Researcher: What surface does the binder cover on this target, a bacterial Dps family DNA-binding stress response protein?

Target sequence: MSATTTLKEQVLTTLKREQANAVVMYLNYKKYHWLTYGPLFRDLHLLFEEQGSEVFAMIDELAERSLMLDGQPVADPADYLKVATVTPSSGQLTVKQMIEEAIANHELIITEMHQDAEIATEAGDIGTADLYTRLVQTHQKHRWFLKEFLAKGDGLVS

Starting binder sequence: GNSSNVDPDAIPETLIEYVEQNLVLVEQHIEELEASGDYEEEYMQELYEAREELKEMLRVLRAQ

Backbone model:
């Protein structure tokens, strides 16, 4: 059993994990962007690029928050896949599988960031809790847009 | 092709492995489209750019 971990140490641990998740999620979006195909190609090609860019921006926000708290972000490229809970996308996917994988990963991150925000709040760290609250909203919007591609029918013909 | 010893179906353990797998997948997609001849020029140009971006990512990662 480890010694008692301070709330600040727990907050810093969440920041490292979510930074690593953002890195993996960004690379997954680049893969989808490069490899999407089919009749929805232009819409998905653009969507994956836009959502990937928004996730990319989260990497620096999370790393800088660690530094603001006198902690350290994940810096060694060898550590990102060990720290992340989001799995790198492997293999050749159908377009539907790309969308479903992205949705599942956003759901994982949303669930974690709800818990991360609770930890930050308990620590008295309203700044980190606010960061996670805002990032959750972005992930929820990304998930919403993706789910619309899986809707039954195209909305033009009932 | 150039990445024949890379298994794109394996779960990568490093960022280098992940980028290598994606390069294999992009190169395979390019080859399939070139062989079929059934493609739009704009989309092929984006795939060629992706291939070059992946190669540059690998160069940077390997120089570390």

Modeller: A largely helical face with aromatic, aliphatic and lysine side chains, plus the target's loop from Pro88 to Gln92. The binder meets it with two helices and an N-terminal loop. All structures and binding outcomes here are computed rather than measured.

Researcher: With the starting binder as the baseline, what about leucine in place of Glu13 and glutamine in place of Leu15?

Modeller: Predicted binding is greatly reduced, and no reliable pose emerges. Leu15 rests against the target's Tyr80 and Leu81, while Glu13 only grazes Leu81. A polar amide may suit that greasy patch poorly, though the substitutions aren't separated.

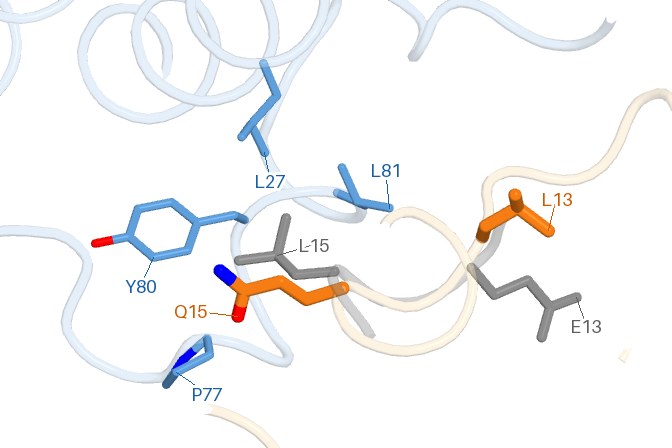
Gln15 and Leu13 overlaid on the baseline pose near the target's Tyr80 and Leu81, with old side chains gray, new ones orange and target residues blue. In every panel, a dashed line is a polar contact in that particular model; a bond that most other predictions lack is treated as absent in the text.

Researcher: Proline in place of Thr14, with aspartate in place of Glu46?

Modeller: The calculation strongly disfavors this mutant, leaving its placement uncertain. Glu46 hydrogen-bonds to the target's His45, which a shorter acid might not reach. Thr14 hardly meets the target, but proline could disturb the start of the first helix.

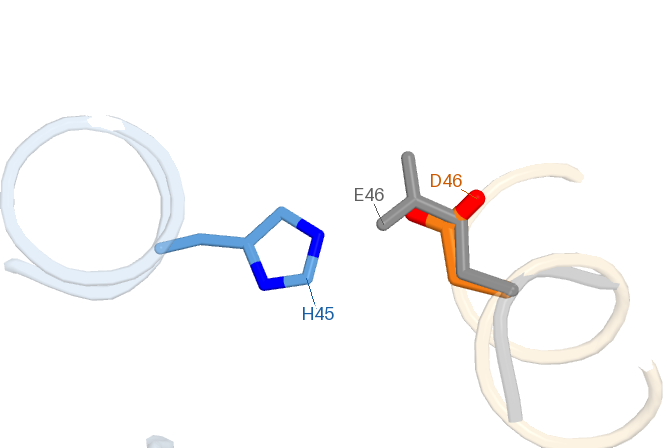
Aspartate in place of Glu46, overlaid on the baseline pose beside the target's His45.

Researcher: Arginine in place of Tyr18 and tyrosine in place of Glu32?

Modeller: The pair is predicted to be highly deleterious, with no dependable pose. Tyr18 lies against the target's Leu27 and Pro88 and hydrogen-bonds to its Asn28 and Ser89 backbone. Glu32 has no lasting contact, so a charge on that nonpolar surface is the likelier problem.

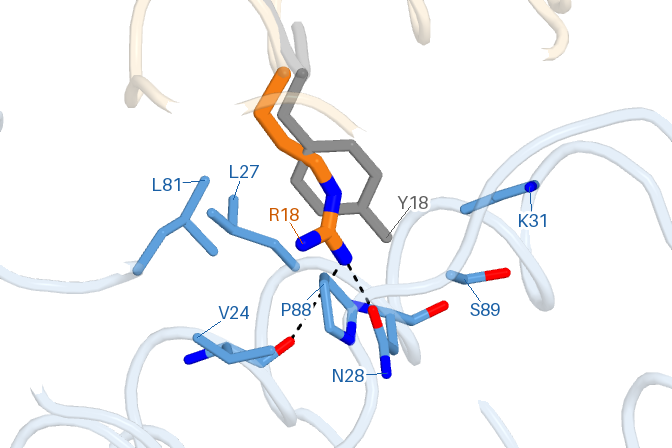
Arginine in place of Tyr18, near the target's Leu27, Asn28, Pro88 and Ser89.

Researcher: What does arginine in place of Asn22 do?

Modeller: It is predicted to weaken binding sharply, and no convincing complex forms. Asn22 just brushes the target's Lys31 and Trp34. A long cation may crowd that space and repel the lysine.

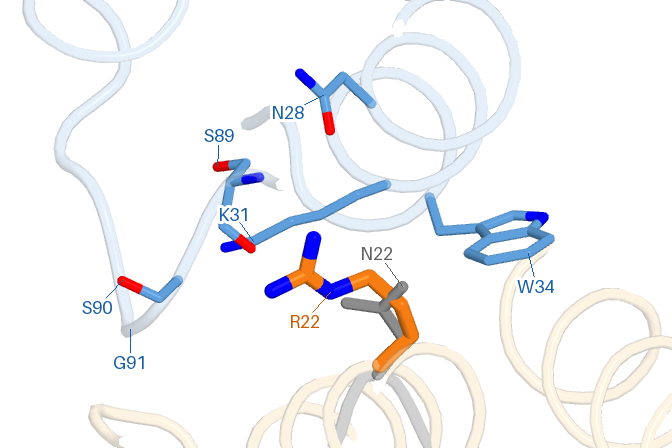
Arginine in place of Asn22, overlaid on the baseline pose near the target's Lys31 and Trp34.

Researcher: And that same substitution with isoleucine in place of Val26?

Modeller: Predicted binding again falls far below the baseline, without a reliable pose. Val26 leans on the target's Trp34, but Arg22 alone does comparable damage, so this says little about isoleucine.

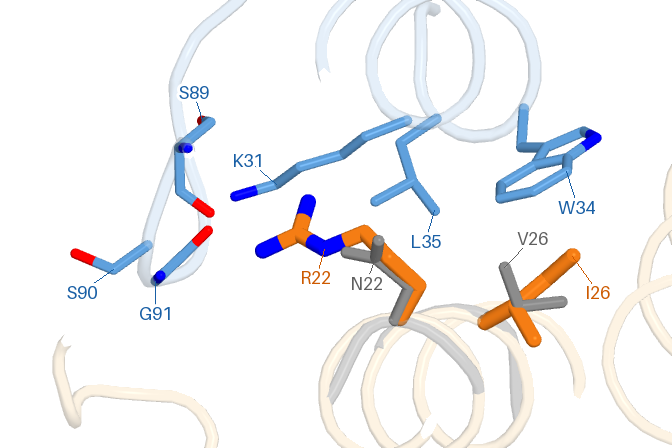
Arg22 and Ile26 overlaid on the baseline pose near the target's Lys31, Trp34 and Leu35.

Researcher: Proline in place of Glu13, plus glutamate in place of Leu15?

Modeller: These are heavily disfavored by the calculation, and the pose is unresolved. Glutamate would bring charge to the target's Tyr80 and Leu81, where leucine is plausibly a better match. Proline's stiffening of the loop may also contribute.

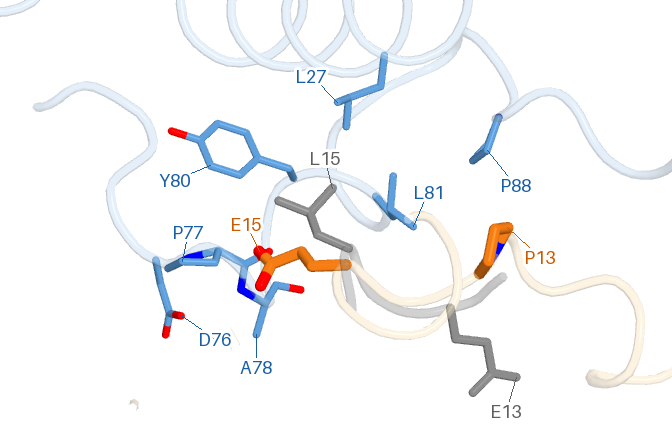
Glu15 and Pro13 overlaid on the baseline pose near the target's Tyr80, Leu81 and Pro88.

Researcher: How does glycine in place of Ala50 fare?

Modeller: Predicted binding is improved, and this becomes the baseline. Alanine sits against the target's Trp34, whereas glycine scarcely touches it, and the binder's Tyr18 gains packing with the target's Ser89. Removing the methyl may let the binder settle better around the bulky indole.

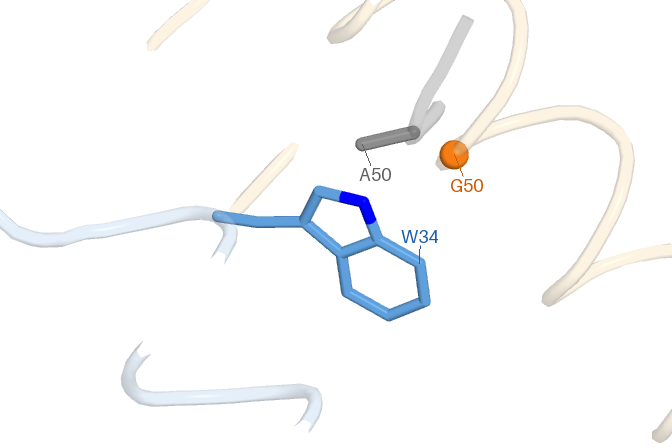
Glycine in place of Ala50, beside the target's Trp34.

Researcher: Alanine in place of Pro8, methionine in place of Glu13 and arginine in place of Leu15?

Modeller: Together they are predicted to weaken binding severely, with no trustworthy pose. Leu15 now nestles among the target's Val23, Tyr80 and Leu81, an unlikely home for arginine. Losing Pro8 might also loosen its backbone hydrogen bond to the target's Gly91.

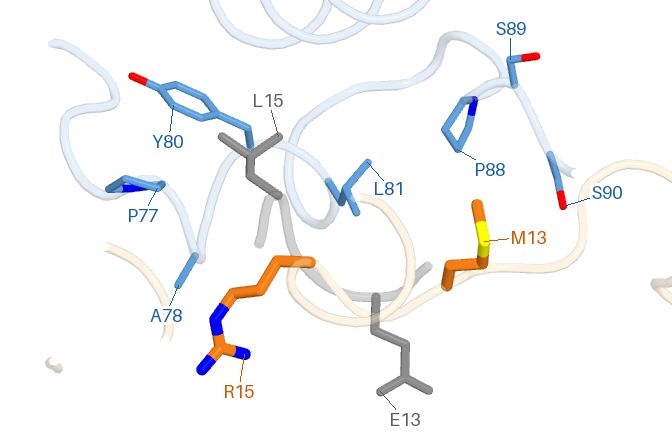
Arg15 and Met13 near the target's Tyr80, Leu81 and Pro88.

Researcher: Asparagine in place of Asp9, leucine in place of Thr14 and isoleucine in place of Met57?

Modeller: Predicted binding is much reduced, and the binder has no settled placement. Asp9 and Thr14 only skim the target, while Met57 contacts its Leu27. Branched isoleucine may fit there less well than flexible methionine, but the cause isn't isolated.

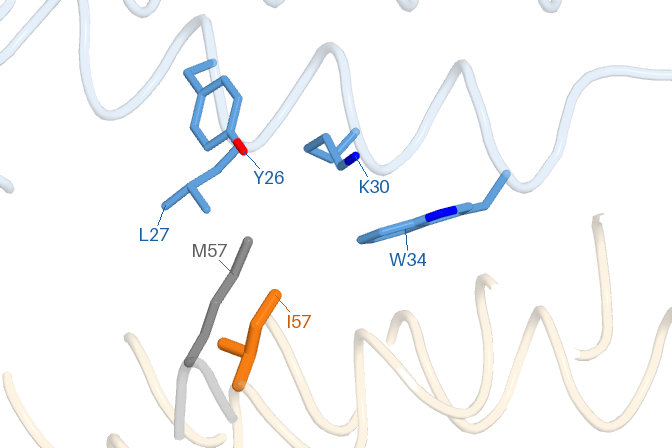
Isoleucine in place of Met57, near the target's Tyr26, Leu27 and Lys30.

Researcher: Threonine in place of Tyr18 and glutamine in place of His29?

Modeller: This mutant is predicted to be roughly neutral, so the baseline stays. Thr18 keeps contact with the target's Leu27 and Pro88 but loses tyrosine's hydrogen bonds, and Gln29 still meets the target's Leu35. A new hydrogen bond from the binder's Gln21 to the target's Gly91 backbone may compensate.

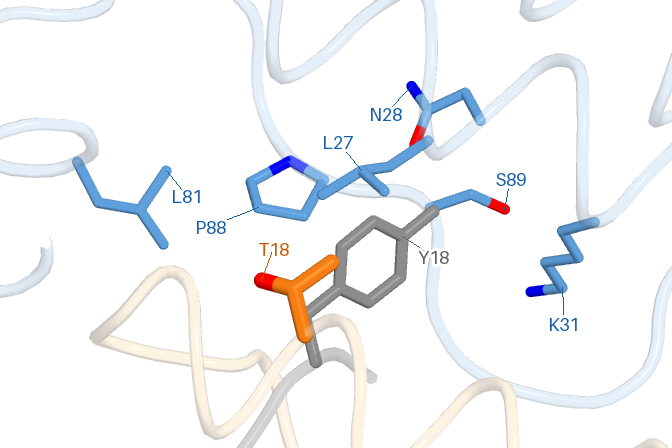
Threonine in place of Tyr18, near the target's Leu27, Asn28 and Pro88.

Researcher: Glutamate in place of Tyr18, with phenylalanine in place of Glu46?

Modeller: The calculation disfavors them. Glu18 puts a charge against the target's Leu27 and Pro88 without tyrosine's hydrogen bonds. Phe46 contacts the target's His33, Trp34 and His45 but cannot hydrogen-bond, and the binder's Leu47 loses its hold on Trp34. Either substitution could be responsible.

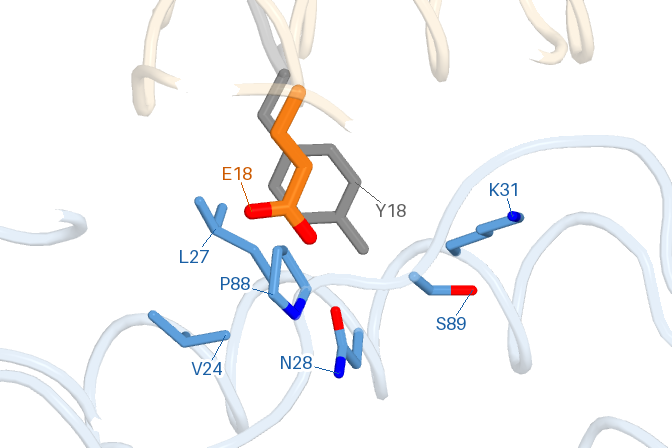
Glutamate in place of Tyr18, near the target's Leu27, Asn28 and Pro88.

Researcher: Proline in place of Leu15 and aspartate in place of Glu53?

Modeller: They are predicted to be very deleterious, leaving no credible pose. Proline would remove much of leucine's nonpolar reach and may distort the helix, while a shorter acid could miss Glu53's salt bridge with the target's Lys30.

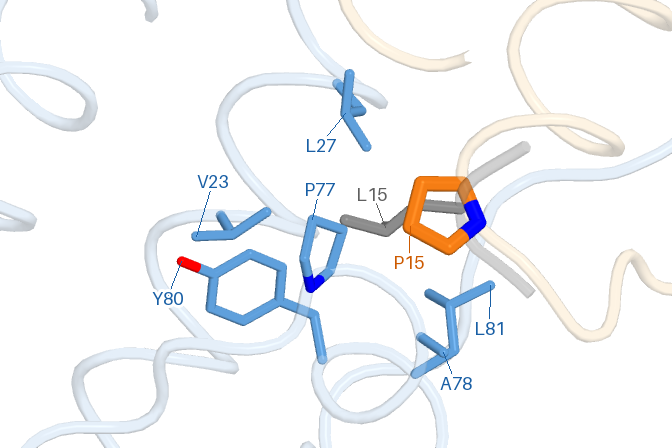
Proline in place of Leu15, near the target's Val23, Tyr80 and Leu81.

Researcher: Phenylalanine in place of both Leu15 and Met57?

Modeller: Predicted binding is reduced. Phe15 keeps the target's Val23 and Tyr80 and reaches its Leu27 and Pro77, but loses Leu81. Phe57 gives up methionine's contact with Leu27. Shape seems to matter as well as hydrophobicity.

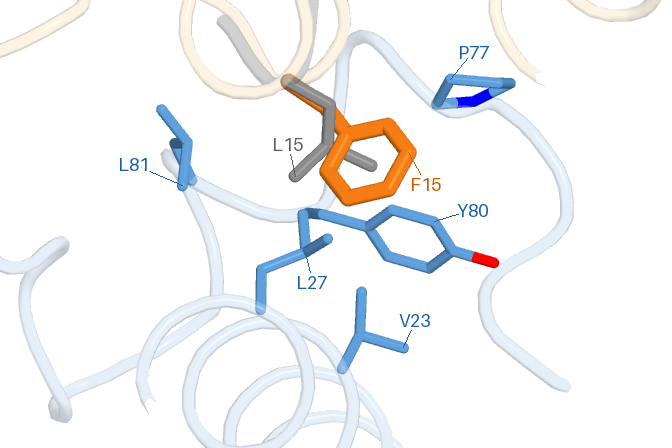
Phenylalanine in place of Leu15, among the target's Val23, Leu27, Pro77, Tyr80 and Leu81.

Researcher: Methionine in place of Glu13, by itself?

Modeller: That is predicted to weaken binding. Both side chains merely graze the target's Leu81, so the contacts don't explain it. It does caution against blaming position 15 alone in the mutants that also alter Glu13.

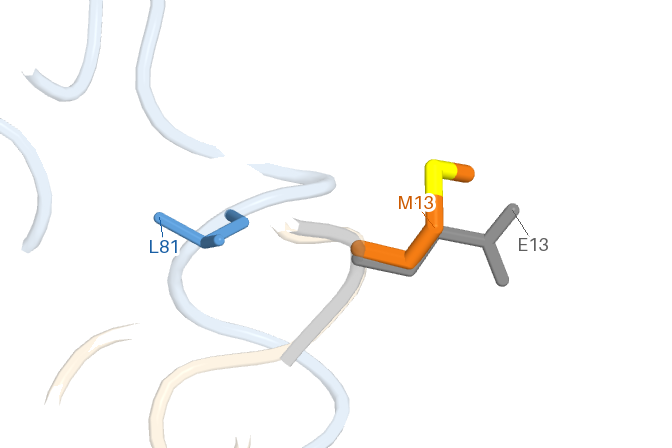
Methionine in place of Glu13, beside the target's Leu81.

Researcher: Asparagine in place of Asp9, with histidine in place of Tyr43?

Modeller: The calculation favors this pair, and both enter the baseline. Asn9, like aspartate, skims the target's Ser90 to Gln92. His43 keeps a ring against the target's Phe41 but loses tyrosine's hydrogen bond to the target's Trp34 backbone. The contacts offer no clear reason for the gain.

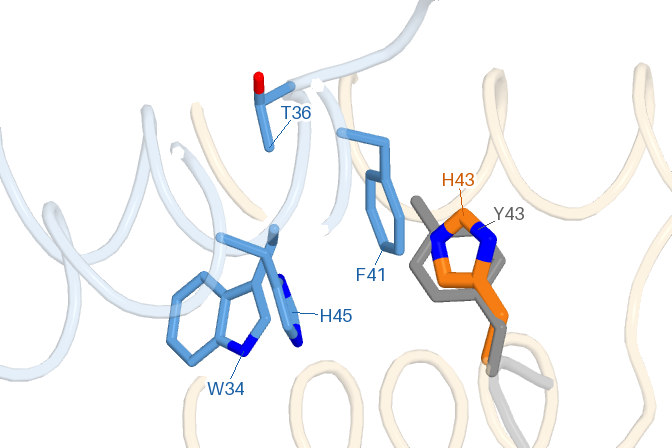
Histidine in place of Tyr43, near the target's Trp34, Phe41 and His45.

Researcher: Aspartate in place of Asn5?

Modeller: Predicted binding is essentially unchanged, and the substitution isn't kept. Neither loop residue steadily touches the target. The binder's Glu53 gains a hydrogen bond to the target's Tyr26, without evident benefit.

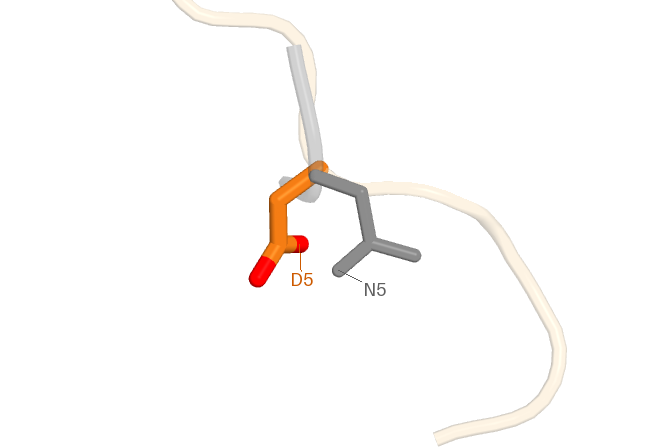
Aspartate in place of Asn5, with no target residue close enough to draw.

Researcher: Threonine in place of Ile16, isoleucine in place of Asn22 and arginine in place of Gln28?

Modeller: These are predicted to strengthen binding greatly, and all are kept. Asn22 by now rests on the target's Lys31, and isoleucine retains that contact while adding the target's Leu27. The binder's Val19 also reaches Leu27, and its Asn9 gains a backbone hydrogen bond to the target's Ser90. Thr16 and Arg28 have no lasting target contact, so nonpolar packing by Ile22 is a plausible explanation, though it isn't isolated.

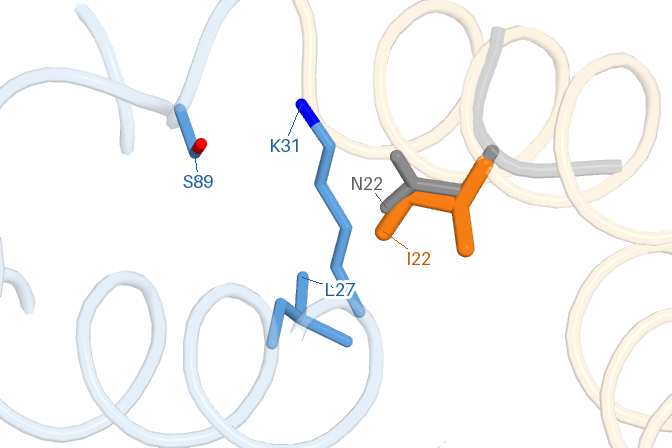
Isoleucine in place of Asn22, near the target's Leu27, Lys31 and Ser89.

Researcher: Which design is best overall?

Modeller: That mutant, which carries Asn9, Thr16, Ile22, Arg28, His43 and Gly50. Its modelled interface is confident, and its predicted binding is far better than the starting binder's.

Final binder sequence: GNSSNVDPNAIPETLTEYVEQILVLVERHIEELEASGDYEEEHMQELYEGREELKEMLRVLRAQ

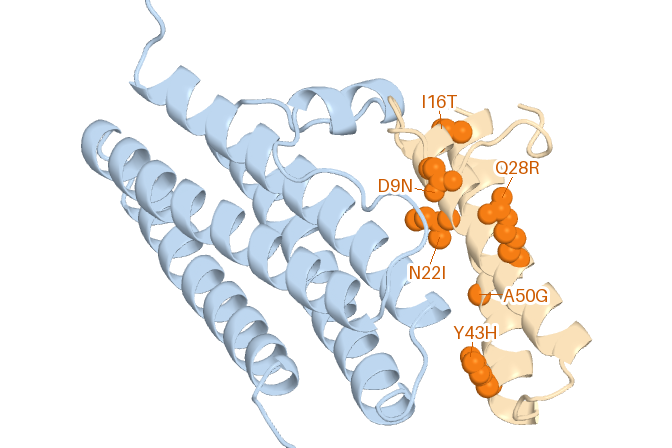
The whole final complex, with the target pale blue, the binder pale orange and side chains that differ from the start as orange spheres.

Researcher: So what does this target want from a binder?

Modeller: The predictions favor a well-fitted nonpolar face along the first helix: Leu15 against the target's Val23, Tyr80 and Leu81, Val19 and Ile22 against its Leu27, and Leu25 against its Leu35. Tyr18 adds packing and hydrogen bonds, though threonine is tolerated there alongside Gln29. The target's Trp34 is flanked by the binder's Val26 and Leu47, with glycine preferred over alanine at position 50. Around this core, the favored design uses Glu53 for the target's Lys30, Glu46 for its His45, a ring at 43 for its Phe41, and backbone hydrogen bonds from positions 8 and 9 to its loop.

The clearest things to avoid in the predictions are arginine at 22 and methionine at 13. Evidence from combined substitutions also argues against replacing Leu15 or Met57, putting a charge at 18, or shortening the glutamates at 46 and 53.